User: A lysine on one strand of this target, a SnoaL-like domain-containing protein, meets a nanobody's CDR1, CDR3 and framework at once. What surrounds it?

Target: MDALTRTLKATIEAADHAITAEDFDELMKFYADDATLVVKPGLTVTGKDSIRRAFVAIAEHFNHSIVVRQGEMQVIPGADVALVVMETLLQATDKVGDKIEISRKATYVFRFIADQWLCAVDNSYGTTLLDNIVEP

Starting nanobody: EVQLQASGGGLVQAGGSLRLSCAASRSILSLIDLGWYRQAPGKQRELVASIFFGTLRLYPDSVKGRFAISRDNAENTVYLQMNSLKPEDTAVYYCNTEDAYLREFWGQGTQVTVSS

Here is the predicted structure of the unmutated complex.
């Protein structure tokens, strides 16, 4: 594992820990100031304040039960940017009491800013943004 | 599996109001997103309202302040209140939901026509 991959993996692991602990002030250190979060197909939010509010809503929906971990990861570097494709493992209990255990393939775009790698685009949908209909 | 039935479209004069309804075939409490999209002829489908994770209501600038999304959990129904309608709002409106596995479910469209 090269140095960039180790750095990005550690950064993402710290964010996952912050999400799991619901330490959203710490979580915001993961993002660039002008970062974009994909909230659903066709809608994004920009900036740390909006991203923080999105994570608060997610935590409330799952009754503060979210545990996030990493799975497989690939890093595609490009000068001062890097594309990350990552399997994210999520466990939670929803509002009707059902346990959720899923894997998602997310994409992140990181930028190198002021001597650190910060997430500029957080896309939990990965390539499923292109899907218009989900099979039964 | 979620089946959705949208209704409430029609012809309305500019400046008027309409309320769209979307009935779901199962409980909406476990869905992570409830939303409305619209598509005008020859244009891409665009989001017009979302209830993100049950609490955060999000709108694009084009409708902010004029449209309001709401829900009735007991009736498993999502609403779109559209006020101060403009001819540019003419489109087929679709409701959409998303579950925790990011699976999207779409209703049939309902036509909204705003005359000048």
């Amino acid at each position: 594992m090269d140095a960039l991959t180790r750095t990005l993996k550690a950064t993402i692991e710290a964010a996952d820990h912050a999400i799991t602990a619901e330490d959203f002030d710490e979580l915001m250190k993961f993002y660039a100031d002008d970062a974009t979060l994909v909230v659903k197909p066709g809608l994004t939010v920009t900036g740390k304040d909006s991203i923080r509010r999105a994570f608060v809503a997610i935590a409330e929906h799952f009754n503060h039960s979210i545990v996030v971990r990493q799975g497989e990861m690939q890093v595609i570097p490009g000068a001062d940017v890097a594309l990350v494709v990552m399997e994210t493992l999520l466990q939670a209990t929803d509002k009707v009491g059902d346990k959720i255990e899923i894997s998602r393939k997310a994409t992140y775009v990181f930028r190198f800013i002021a001597d650190q790698w910060l997430c500029a685009v957080d896309n939990s949908y990965g390539t499923t943004l292109l899907d218009n209909i989900v099979e039964p | 599996e979620v089946q959705l039935q949208a209704s409430g479209g029609g012809l309305v004069q500019a400046g008027g109001s309409l309320r769209l309804s979307c009935a779901a075939s199962r409980s909406i409490l476990s869905l992570i997103d409830l939303g409305w999209y619209r598509q005008a002829p020859g244009k891409q489908r665009e989001l017009v309202a979302s209830i993100f994770f049950g609490t955060l209501r999000l709108y694009p600038d084009s409708v902010k302040g004029r449209f309001a999304i709401s829900r009735d959990n007991a009736e498993n129904t999502v609403y779109l209140q559209m006020n101060s309608l403009k001819p540019e709002d003419t489109a087929v409106y679709y409701c959409n939901t998303e579950d925790a596995y990011l699976r999207e479910f779409w209703g049939q469209g309902t036509q909204v026509t705003v005359s000048s």

Expert: That lysine is K40, with each chain numbered sequentially rather than by an antibody scheme. It forms a salt bridge with binder D33. Nearby, CDR2 lies against a target helix carrying A54, A57, I58, H61 and F62, while CDR3 reaches target I100, I102 and Y125. Every structure and outcome here is predicted, and none is measured.

User: What does L29R do in CDR1, where the leucine rests on target V96?

Expert: Predicted binding stays about level, so the parent sequence, the best design so far, is kept. The arginine gives up V96 and only grazes target H61 and K95, suggesting that this contact contributes little.

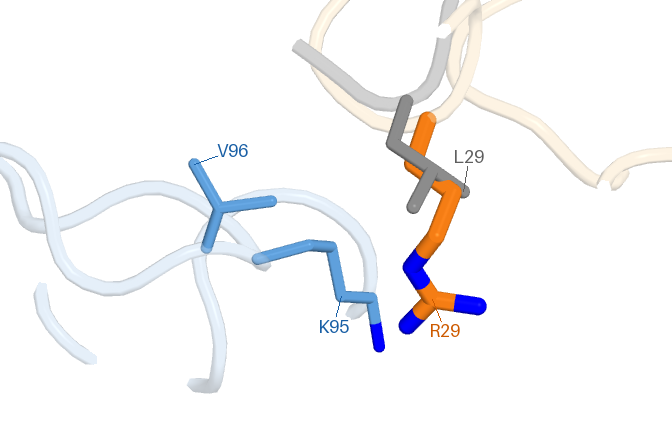
L29R near target K95 and V96, with the old side chain gray, the new one orange and target residues blue. Here and below, any dashes link polar atoms that lie close in one sampled model; the discussion ignores those that don't recur across predictions.

User: And L34E? That CDR1 leucine has no steady contact with the target.

Expert: This candidate is expected to be a much weaker binder, and no reliable bound arrangement emerges. Position 34 usually faces a nanobody's core, where a buried charge could unsettle the fold supporting the loops.

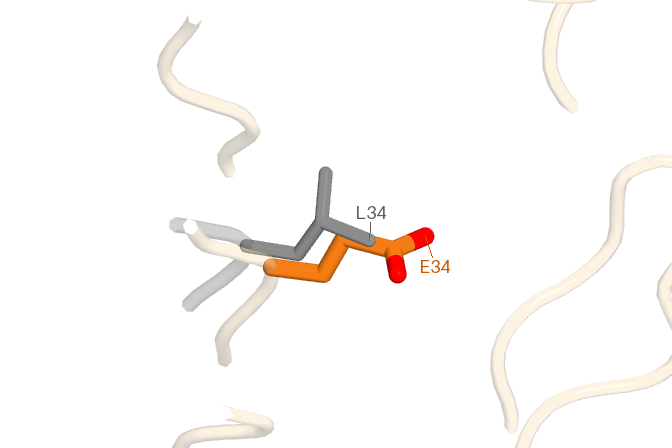
L34E, with no target residue close enough to draw.

User: In CDR3, E104 brushes target P41, N132 and I133. How does E104Q fare?

Expert: A stronger binder is expected, and it becomes the parent sequence. The glutamine makes no lasting target contact, so contacts don't explain the gain. Removing a negative charge near the target's acidic C-terminal stretch may help.

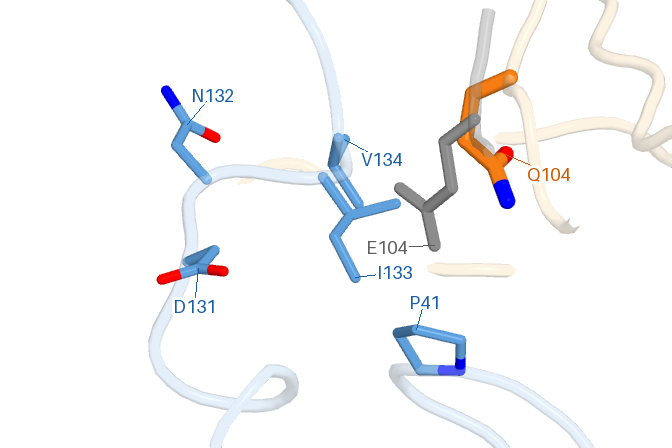
E104Q beside target P41, D131, N132, I133 and V134.

User: What about L58D in CDR2, where the leucine lies against target L43 and V45?

Expert: Little change in binding is expected, and the swap is not kept. The aspartate retains L43 but loses V45, while binder F52 shifts from target A54 and I58 toward K40 and L43. That rearrangement may compensate for the lost hydrophobic contact.

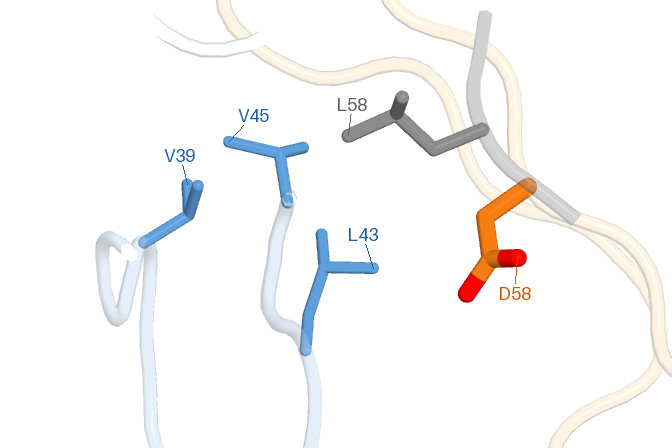
L58D with target V39, L43 and V45.

User: Suppose L29R is made alongside Q104, with the leucine now just skimming target H61, K95 and V96.

Expert: Again the expectation is a binder of similar strength, so L29 stays. The arginine skims H61 and K95, and binder W106 loses target V134. This peripheral position seems to tolerate a long, positive side chain.

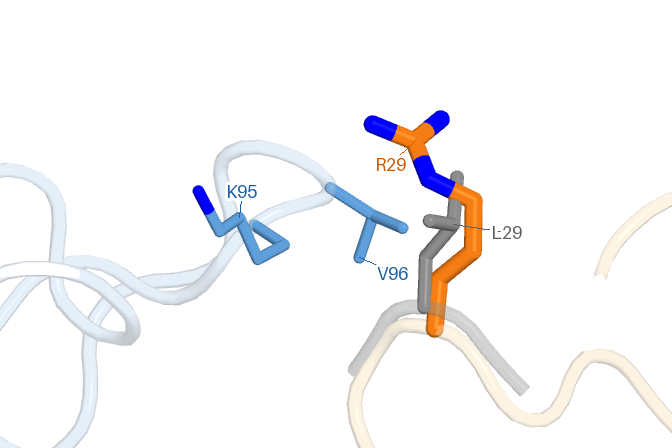
L29R near target K95 and V96.

User: What happens with L29I/L31F? Besides those light contacts at 29, binder L31 grazes target H61.

Expert: The pair is expected to make a stronger binder, and both swaps enter the parent sequence. I29 settles against target K95, presumably along its hydrocarbon stem, while F31 still only grazes H61. CDR1 may fit better, but neither swap can be credited separately.

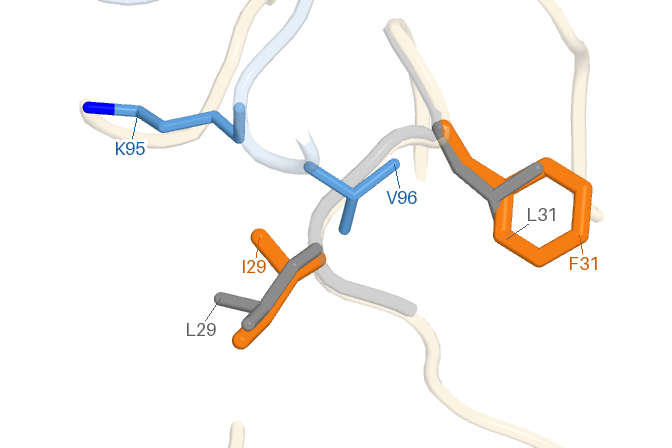
The L29I/L31F candidate near target K95 and V96.

User: With I29 against target K95, what does I29E do?

Expert: It is expected to be a weaker binder, and I29 remains. The glutamate leaves K95 rather than pairing with it and barely reaches target H61, although binder I32 gains H61 and binder A100 gains target F62. Since arginine was tolerated earlier, the trouble may be negative charge, perhaps because target D94 is nearby.

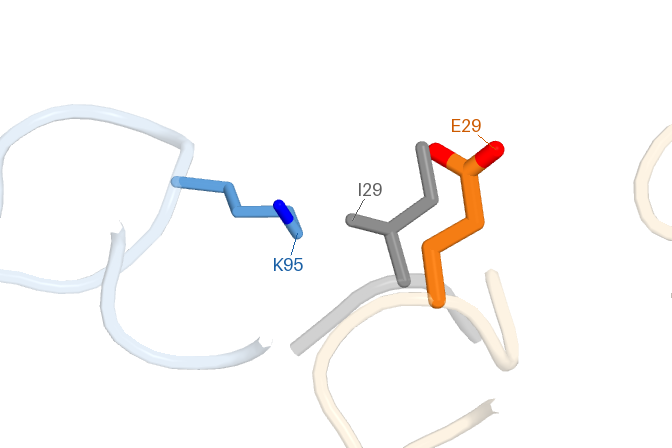
I29E beside target K95.

User: How about R57I, at a CDR2 arginine with no lasting target contact?

Expert: The prediction is a weaker binder, so the arginine stays. Isoleucine makes no steady contact either, leaving the loss unexplained by contacts. The arginine may support the loop or supply useful charge.

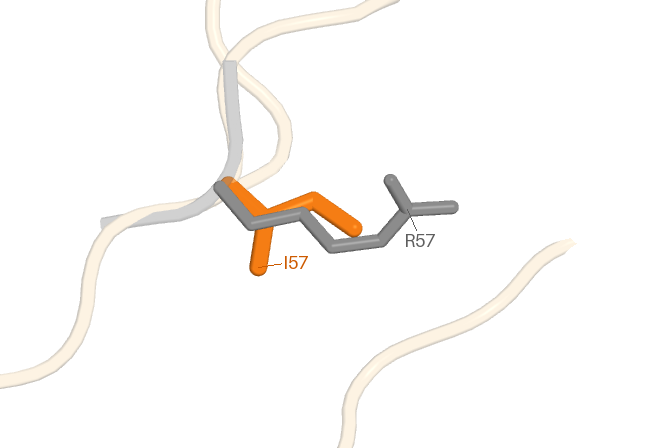
R57I, with no target residue within drawing range.

User: Consider F53L/L102V. Binder F53 covers target A57, I58, H61 and F62, and binder L102 meets target R104, Y125 and T128.

Expert: This candidate is expected to be a weaker binder and is set aside. L53 keeps those helix contacts except F62. V102 keeps Y125 and trades R104 and T128 for P41, and binder F52 again slides toward target K40 and L43. Both side chains shrink, so either could be responsible through looser packing.

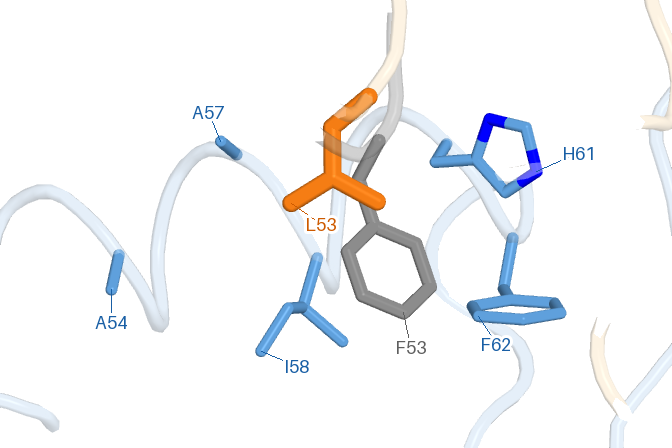
F53L against target A54, A57, I58, H61 and F62.

User: Binder F52 sits on target V39, A54 and I58. What comes of F52W?

Expert: Expected binding strength is essentially unchanged, and the parent sequence stands. Tryptophan touches the same residues, while binder L58 loses target V45. The larger ring apparently fits without adding anything useful.

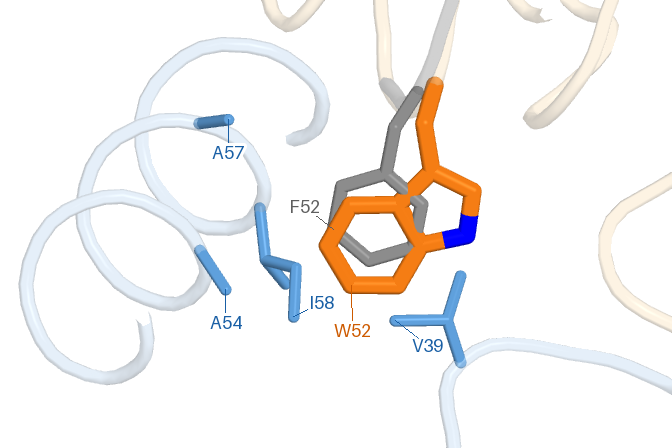
F52W with target V39, A54, A57 and I58.

User: And F52V, replacing the same ring on target V39, A54 and I58?

Expert: That is expected to be a much stronger binder, and it takes over as the parent sequence. Valine contacts target K40 and L43 instead. Binder I32 gains target K40 and H61, and I29 gains V96, while binder L47, L56 and L58 lose target L43, R53 and V45, respectively. Binder F53 now also reaches target V39. Either aromatic ring at 52 may act as a spacer, with compact valine letting its neighbors seat more closely.

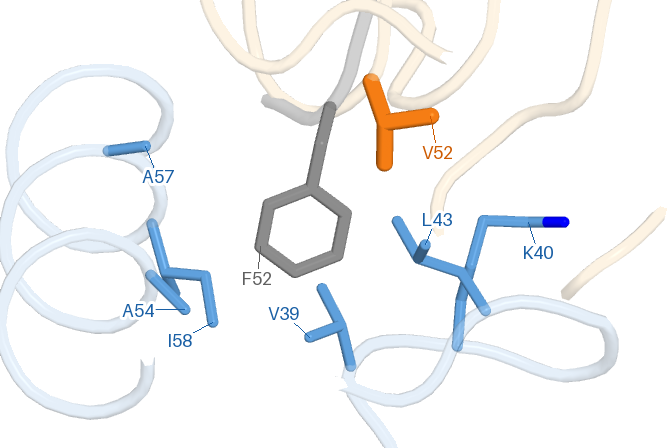
F52V among target V39, K40, L43, A54, A57 and I58.

User: Does R103N matter? That CDR3 arginine has no steady partner on the target.

Expert: The candidate should bind about as well, by prediction, and is not carried forward. Asparagine also finds no partner, though binder S30 picks up target D94. Position 103 probably contributes little directly.

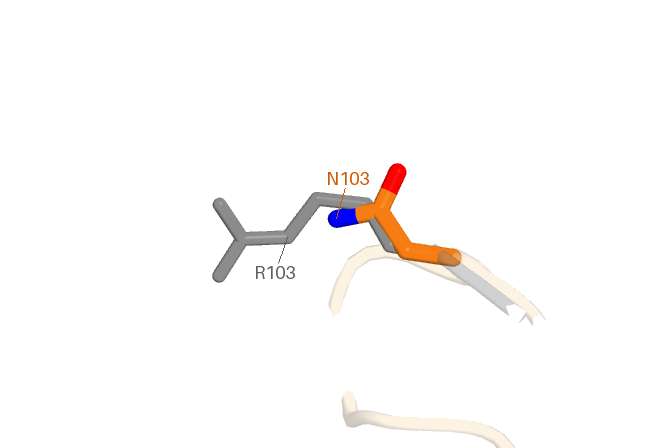
R103N, with no target residue near enough to show.

User: What about F53R/L102N? Binder F53 now spans target V39, A57, I58, H61 and F62, and L102 rests on target P41 and Y125.

Expert: A far weaker binder is expected, so neither swap is kept. The new arginine holds only A57 and I58, and the asparagine only Y125. Target K40 gains hydrogen bonds from binder Y37 and S50 but loses binder I32 and its salt bridge with D33. Polar groups probably suit these largely hydrophobic patches poorly, though the two effects cannot be separated.

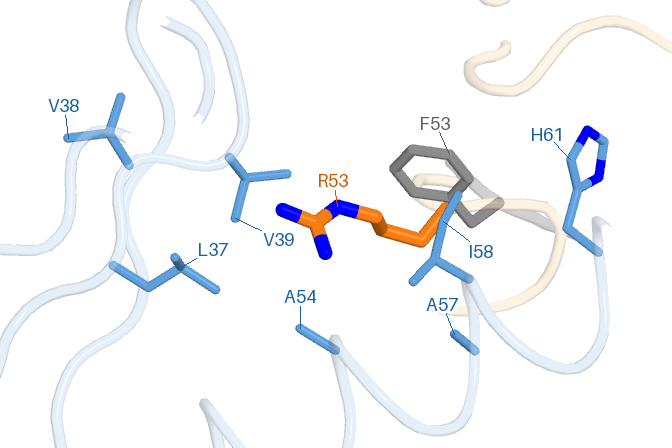
F53R near target L37, V38, V39, A54, A57, I58 and H61.

User: How does F53L/Y101E fare? F53 has those same contacts, while binder Y101 lies on target I100 and I102 and hydrogen-bonds to the backbone of target E101.

Expert: It is expected to be a much weaker binder, leaving the parent sequence in place. L53 misses target V39 and F62, and the new glutamate has no stable contact. Binder L56 also loses target A54 and A57, and A100 loses target I100. Removing both rings plausibly loosens the grip on helix and strand together, with each swap's share unknown.

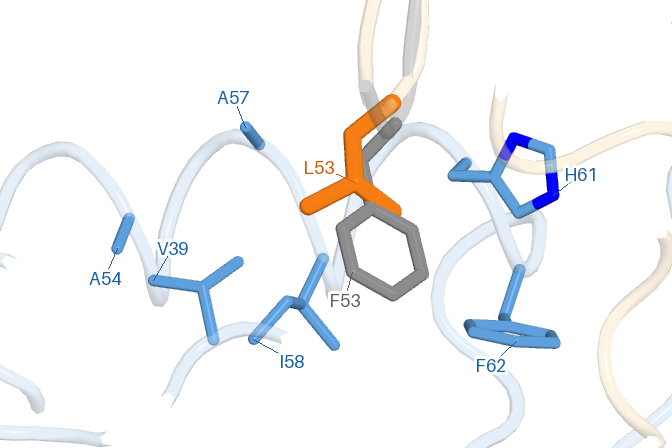
F53L beside target V39, A54, A57, I58, H61 and F62.

User: And F53I alone, starting from the same ring on target V39 and the helix?

Expert: The expected result is a far weaker binder, and F53 stays. Isoleucine keeps V39, A57 and I58 but loses H61 and F62. Binder I32 moves from target K40 to F62, and L56 loses target A54 and A57. This isolates position 53, where being hydrophobic appears insufficient. Every replacement there loses F62, suggesting that the flat ring's reach matters.

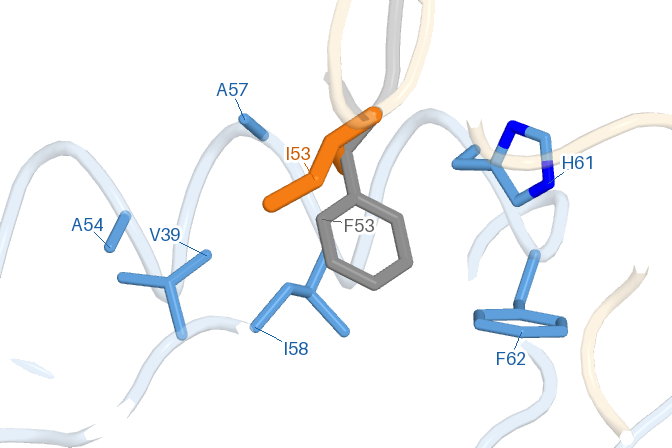
F53I with target V39, A54, A57, I58, H61 and F62.

User: Which design comes out best overall, and what does this target want?

Expert: The best carries L29I/L31F/F52V/E104Q. It is expected to be a much stronger binder than the start, and its interface is predicted with confidence.

Final nanobody: EVQLQASGGGLVQAGGSLRLSCAASRSIISFIDLGWYRQAPGKQRELVASIVFGTLRLYPDSVKGRFAISRDNAENTVYLQMNSLKPEDTAVYYCNTEDAYLRQFWGQGTQVTVSS

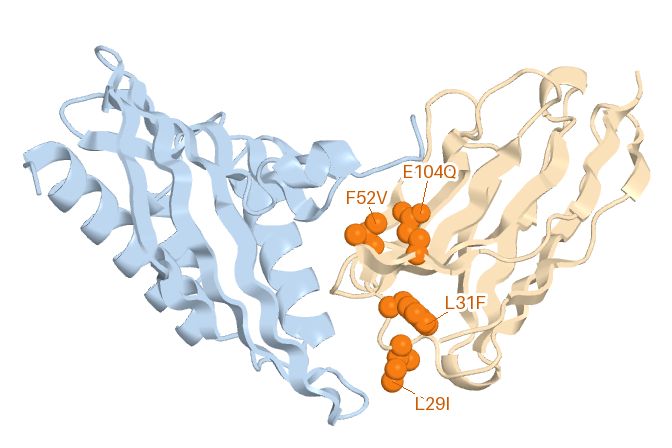
The final complex, with the target pale blue, the binder pale orange and side chains differing from the start as orange spheres.

The predictions favor phenylalanine at binder 53, covering target V39, A57, I58, H61 and F62, beside a compact valine at 52 against target K40 and L43. In the best design, K40 also forms salt bridges with binder D33 and E98, neither of which was varied. Binder Y101 on target I100 and I102, and L102 on target P41 and Y125, look worth keeping as aromatic and hydrophobic contacts, although they changed only in pairs with 53.

Around that center, the predictions favor I29 together with F31, neutral glutamine at 104 and the original arginine at 57, while 58 and 103 tolerate the swaps tried. They argue against glutamate at 29 or 34, a bulky ring at 52, and giving up the ring at 53.